# Designing a minibinder against a DUF2283 protein

The target is a DUF2283 domain-containing protein from the DPANN group of archaea, and the sequence used here may cover just one domain of it.

Target sequence: MAKVNTKIDYDKEEDTLFLSKGRKVKASIDIGDFIIDVDMNGFITGIEILNASENLKLSEKQLASLQEASMVVTYKPNYVIIYLVMKFKEKEKDLTIPLTVDLGHGSVRTEKANFAVA

Our starting point is a 66-residue minibinder: QLLYNFYNYYVFIYSPDEGLQPIKRSEDSEDGLSDEEIEEIAKEIIKEYIEENNYYYTIIIILKPR

Folding the sequences together gives this model.
Amino acid sequence: MAKVNTKIDYDKEEDTLFLSKGRKVKASIDIGDFIIDVDMNGFITGIEILNASENLKLSEKQLASLQEASMVVTYKPNYVIIYLVMKFKEKEKDLTIPLTVDLGHGSVRTEKANFAVA
Amino acid sequence: QLLYNFYNYYVFIYSPDEGLQPIKRSEDSEDGLSDEEIEEIAKEIIKEYIEENNYYYTIIIILKPR
């Protein structure tokens, strides 16, 4: 299925970072300043990070310079791991992570989504 | 719908300059991950990630249902 409506947004006034794969959100998991969006099928579709500069230990200037991010999600039988990989204007490196597409749990390493500033 | 208290969680930041830093976790519970399990998962993640990717700023969130 083709990926559409991916979004990345840093709100400097609110110090909030938002990433979304664009799928419909069924529920959100609140772990303090990190709000993790789950779609209708139980898969991670987004994340909102409040007080982002403090929680991520980055300046607001660095967050405002964010050009791309990748959200890689690994579903294990007993837990889920979410990786947010950040690319900034001032430090650009090749962010191509080898994509392995397999939606089964326990036999698949990664699900990757790339986000770019709209 | 907002779900809270349904997950044990463990959040880390990884960077080349500072390595792996824990920044937030749920309170200890009987159905959570032990410190040894968390550390082992984190090491596996860094090892796998380091071998395949450039070392960028990475936030790692581990969620375990209660």
């Amino acid at each position: 299925m083709a990926k559409v409506n991916t979004k990345i947004d840093y709100d400097k006034e609110e110090d909030t970072l938002f990433l979304s794969k664009g799928r419909k959100v069924k529920a959100s998991i609140d772990i303090g300043d990190f709000i993790i969006d789950v779609d209708m099928n139980g898969f991670i579709t987004g994340i909102e990070i409040l007080n982002a500069s403090e929680n991520l230990k980055l300046s607001e200037k660095q967050l405002a310079s964010l050009q791309e991010a990748s959200m890689v999600v690994t579903y294990k039988p007993n837990y889920v791991i979410i990786y947010l990989v950040m690319k900034f204007k001032e430090k650009e490196k090749d962010l191509t992570i080898p994509l392995t597409v397999d939606l089964g749990h326990g036999s698949v390493r990664t699900e990757k989504a790339n986000f770019a500033v709209a | 719908q907002l779900l809270y208290n349904f997950y044990n969680y463990y959040v880390f930041i990884y960077s080349p300059d500072e390595g792996l830093q824990p920044i937030k976790r749920s309170e200890d519970s009987e159905d959570g991950l032990s410190d040894e399990e968390i550390e082992e998962i984190a090491k596996e993640i860094i090892k796998e990630y380091i071998e395949e990717n450039n070392y960028y700023y990475t936030i790692i969130i581990i969620l375990k249902p209660r």

The site is largely hydrophobic. The binder's third strand pairs with the target strand running from V80 to M86. One set of binder side chains meets target I31, F34, I36 and L56, while the binder's second helix lies against target Y79, I81 and Y83.

Every structure and binding change here comes from a computational model judging predicted interfaces, and none is measured. Each design mutates the reference, meaning the best design so far.

## The third strand and its ends

Now, when it comes to I59L, in the binder's third strand, predicted binding to the target gets much better. Isoleucine rests against target L56, L84 and M86. Leucine keeps the backbone hydrogen bond to L84 but trades M86 for F34, which binder I61 now reaches too. Branching one carbon further out may help it fit this hydrophobic patch. This design becomes the reference.

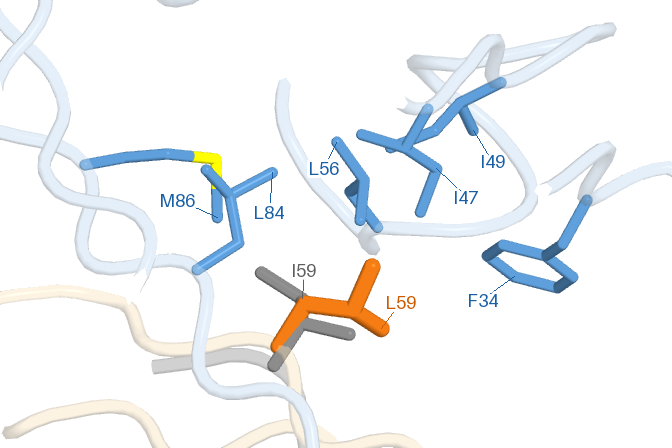
I59L near target F34, L56, L84 and M86, with the old side chain gray, the new one orange and target residues blue. Only one of the repeated predictions is pictured each time, with dashes for its possible hydrogen bonds; some don't hold up in repeat predictions, and the text doesn't count them.

For the P65G variant, the predicted strength of binding shrinks. Proline, at the end of the same strand, only grazes target N78. Glycine has a backbone NH and makes a hydrogen bond with N78, but the binder's first three residues lose contacts with target A27 and S28. Proline's rigidity may be worth more than the new bond, and we keep it.

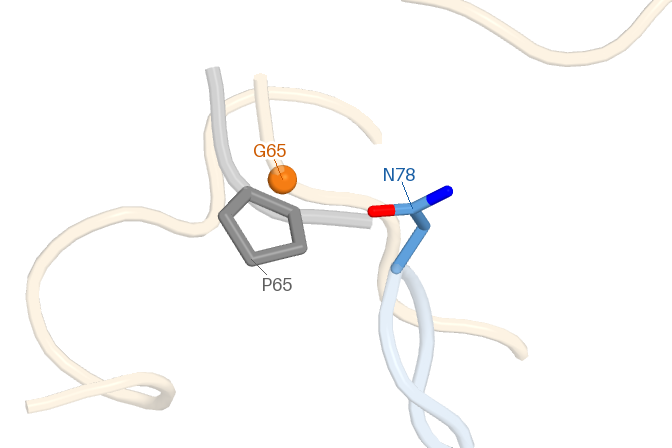
P65G beside target N78.

It seems that P65L, when placed in the reference, is strongly unfavorable to predicted binding. Leucine also bonds to the backbone of target N78 and adds packing against N78, Y79 and V80. Yet the binder shifts, and the same N-terminal contacts disappear. With both a tiny and a bulky replacement faring worse, the likely common cause is losing the proline ring.

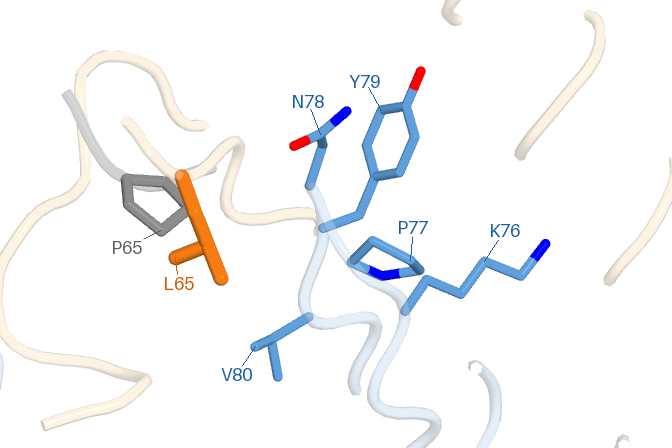
P65L alongside target N78, Y79 and V80.

With Y55K and T58V, the modelled association of this binder with the target seems to improve. In the loop before the third strand, Y55 has no lasting target contact, whereas lysine forms a salt bridge with target E90 and lies against K87 despite their like charges. On the strand, threonine touches target V85, and valine reaches both V85 and Y83. Swapping a hydroxyl for a methyl plausibly suits those neighbors, though we cannot divide the credit. Both mutations join I59L in the reference.

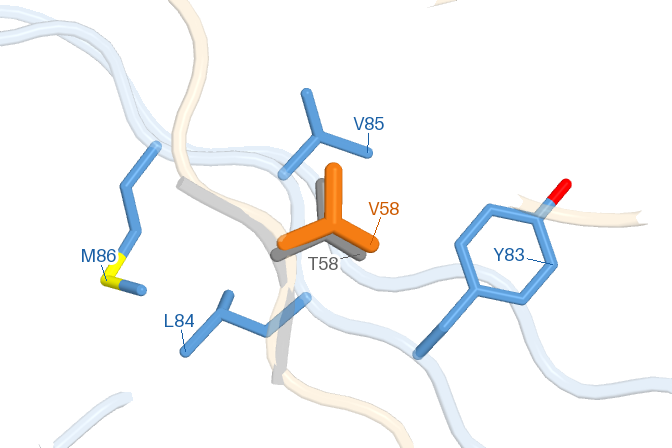
T58V next to target Y83 and V85.

Now, when it comes to Y57L with P65L, computed binding gets much worse. Binder Y57, early in the third strand, touches target L58, M86 and F88 and hydrogen-bonds to Q62. Leucine gives up F88 and Q62 while picking up L56. L65 again presses against target N78 through V80, and the binder again moves. Since P65L is costly alone, it could account for this drop.

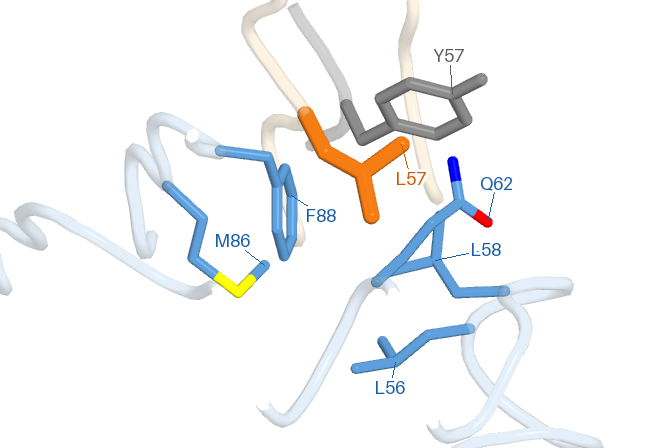
Y57L among target L56, L58, Q62, M86 and F88.

## Around the sheet and the helices

For the Y7R and V11A variant, the expected strength of binding shrinks. Both positions are in the binder's first strand. Y7 leans on target I29, while arginine finds no steady partner. Alanine still touches target F34, as valine does, but the binder shifts and its I23 and K24 lose that ring. Either the added charge or the smaller side chain could weaken this hydrophobic edge.

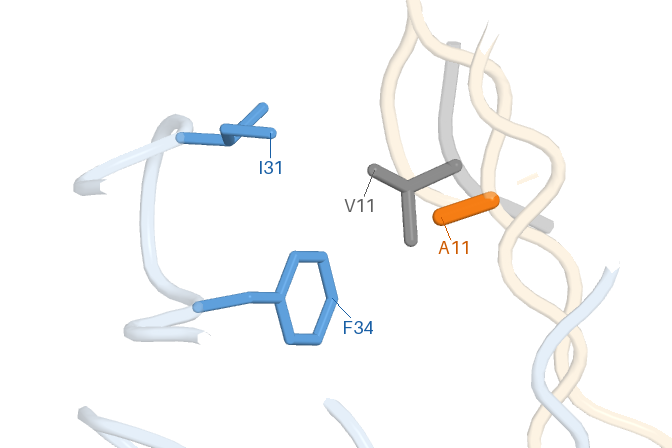
V11A near target I31 and F34.

It seems that I38V plus Y57L, when placed in the reference, is roughly inconsequential for predicted binding. Position 38, in the second helix, has no steady target contact either way. L57 loses the tyrosine's partners and meets target Y83 in a shifted arrangement, where binder Y56 takes over the backbone bond to M86. That rearrangement may compensate, suggesting Y57 is replaceable. The reference stays.

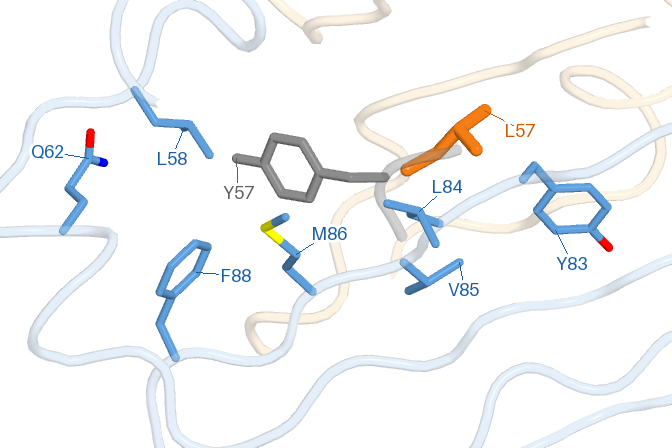
Y57L with target L58, Q62, Y83, M86 and F88.

With I41L and Y49M, both in the second helix, the modelled association seems to deteriorate sharply. I41 spans target Y79 and I81, but leucine retains only Y79. Y49 covers target V85, whereas methionine touches Y83 instead. The helix may need particular shapes against the target strand, though this pair cannot tell us which mutation matters more.

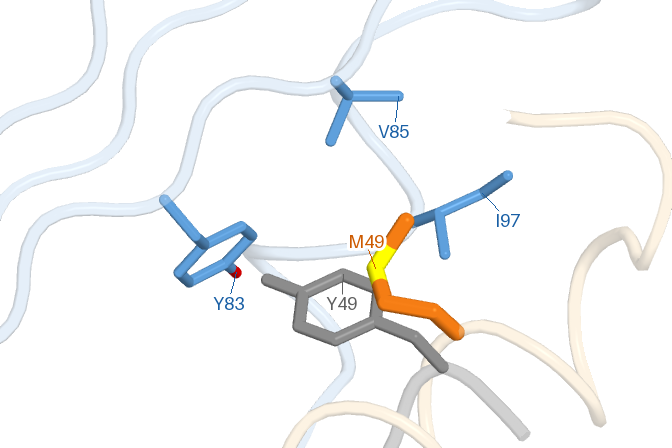
Y49M near target Y83, V85 and I97.

## The interface rim

Now, when it comes to L2Y with L33F, predicted binding stays about where it was. Neither leucine nor tyrosine at position 2, in the first helix, holds a target contact. In the loop before the second helix, F33 touches target Y79 just as L33 does. The aromatic rings appear to add little, and neither is kept.

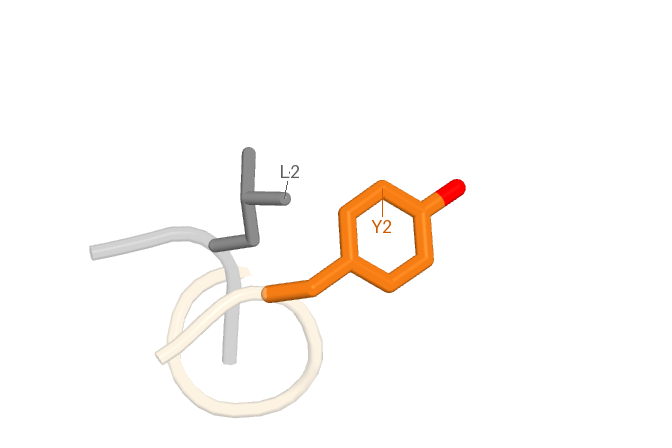
L2Y, with no target residue close enough to show.

For the K55E variant, the computed strength of binding persists. Reversing this loop residue's charge removes both the salt bridge with target E90 and the close approach to positive K87, and glutamate settles against K91. The lost attraction and relieved repulsion may cancel, or charge may matter little here. We keep lysine.

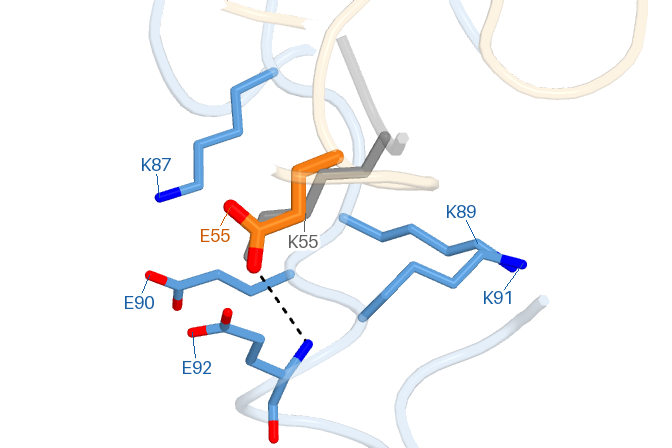
K55E near target K87, E90 and K91.

It seems that Q1E with Y9R, when placed in the reference, is very unfavorable to predicted binding. The first residue has no stable target contact before or after. In the first strand, arginine still touches target I31 as tyrosine does, but the binder moves, its Y7 leaves target I29, and its K24 loses both F34 and a hydrogen bond to the I31 backbone. A charge against isoleucine is a plausible problem, although Y9R is not tested alone.

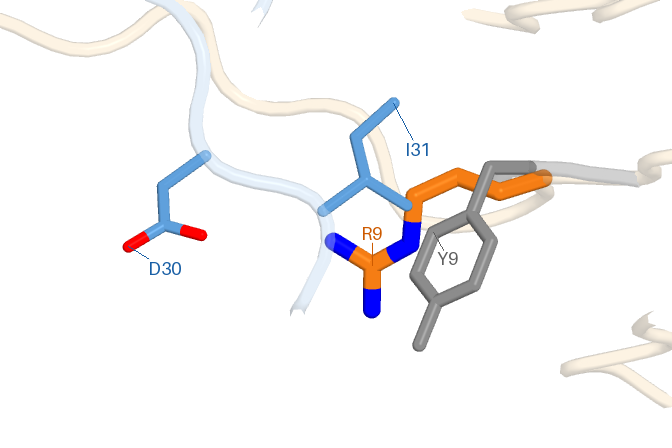
Y9R beside target D30 and I31.

With K55L and K64N, the modelled association seems to hold. L55 gives up the salt bridge but packs against target F88 and E90 and forms a backbone bond with F88. Late in the third strand, N64 exchanges lysine's contact with target Y79 for a hydrogen bond to the N78 backbone. Position 55 apparently accepts varied chemistry, and the reference is unchanged.

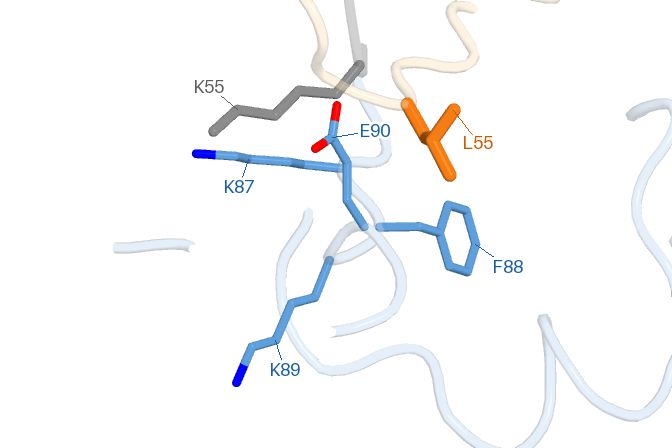
K55L by target K87, F88 and E90.

## Along the target's central strand

Now, when it comes to L59I, which restores the original third-strand residue, predicted binding stays about where it was. Isoleucine trades target F34 back for M86, keeping L56 and L84. This is surprising after leucine's large early gain, and the contacts do not explain it. Leucine's advantage may depend on the residues at 55 and 58, which have since changed. L59 stays.

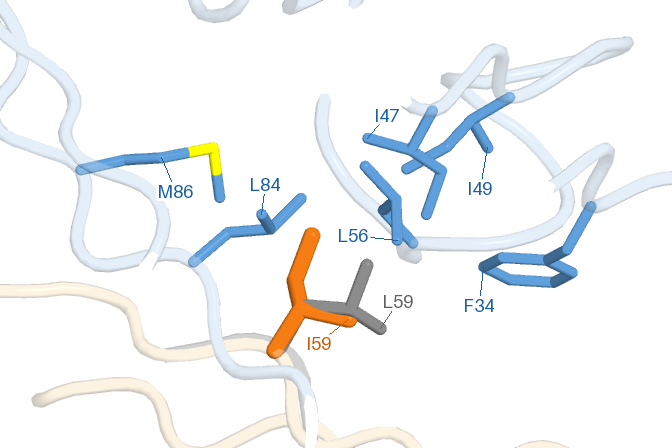
L59I among target F34, L56, L84 and M86.

For the Y49L variant, the expected strength of binding shrinks. Like methionine earlier, leucine at this helix position leaves target V85 for Y83. New contacts from binder I45 and E48 to target L103 and V101 do not make up the difference. Tyrosine's broad ring probably covers V85 in a way neither aliphatic replacement can, so it remains.

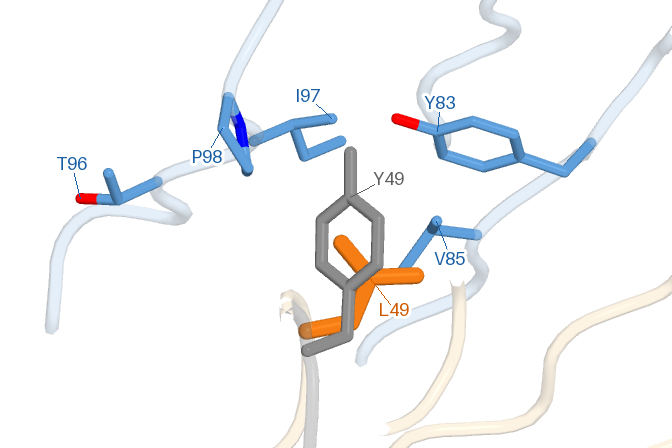
Y49L near target Y83, V85 and I97.

It seems that I45L, when placed in the reference, is highly unfavorable to computed binding. In the middle of the second helix, isoleucine touches target Y83, and leucine touches both Y83 and I81. However, binder I41 loses I81, L33 loses Y79 and I23 loses F34. Leucine's different shape may crowd its neighbors out of place, and we keep isoleucine.

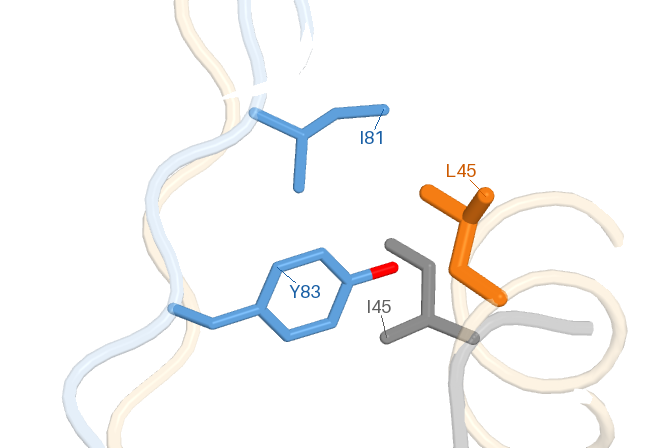
I45L beside target I81 and Y83, with the old binder laid onto the new pose.

With Y56A, the modelled association seems to deteriorate. Just before the third strand, the tyrosine lies across target V85 and K87, while alanine only brushes V85 and M86. No other contacts are lost, so the missing ring surface is the likely cause. Y56 stays.

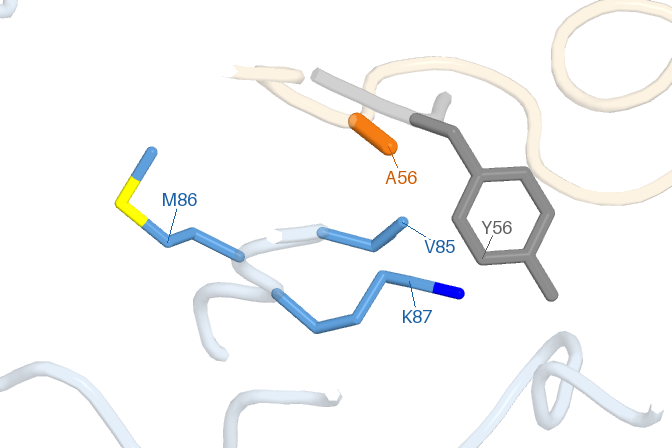
Y56A next to target V85, M86 and K87.

## The whole interface

The best design carries Y55K, T58V and I59L. It is predicted to bind far better than the start, and the model is confident in its interface.

Final sequence: QLLYNFYNYYVFIYSPDEGLQPIKRSEDSEDGLSDEEIEEIAKEIIKEYIEENNKYYVLIIILKPR

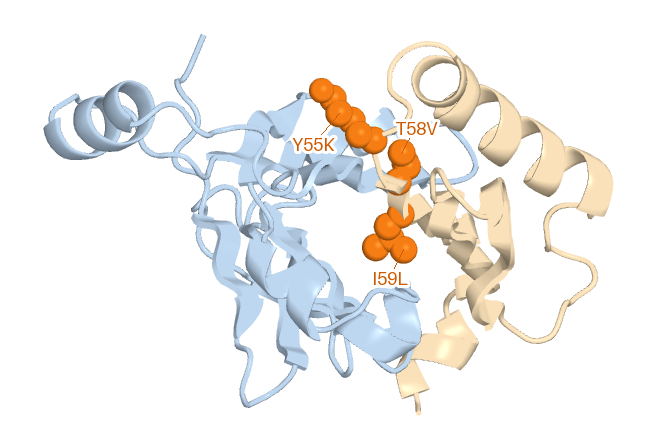
The final complex, with the target pale blue, the binder pale orange and side chains that differ from the start as orange spheres.

The predictions favor a binder whose strand pairs with target V80, I82, L84 and M86 through residues 63, 61, 59 and 57. Aliphatic side chains at binder 59, 61 and 63 meet the patch formed by target I31, F34, I36 and L56, with either leucine or isoleucine serving at 59 in the final design. Binder Y7, Y9 and V11 cover target I29, I31 and F34, and both designs that put arginine on that strand fare worse, each alongside another mutation.

Across target Y79, I81, Y83 and V85, the favored arrangement has isoleucine at binder 45 and probably 41, valine at 58, and tyrosine at 49 and 56. Binder positions 2, 33, 38, 55, 57 and 64 look more forgiving, though mostly in paired mutations. The predictions argue against replacing the binder's P65, removing the rings that cover target V85, or assuming that leucine can always stand in for isoleucine.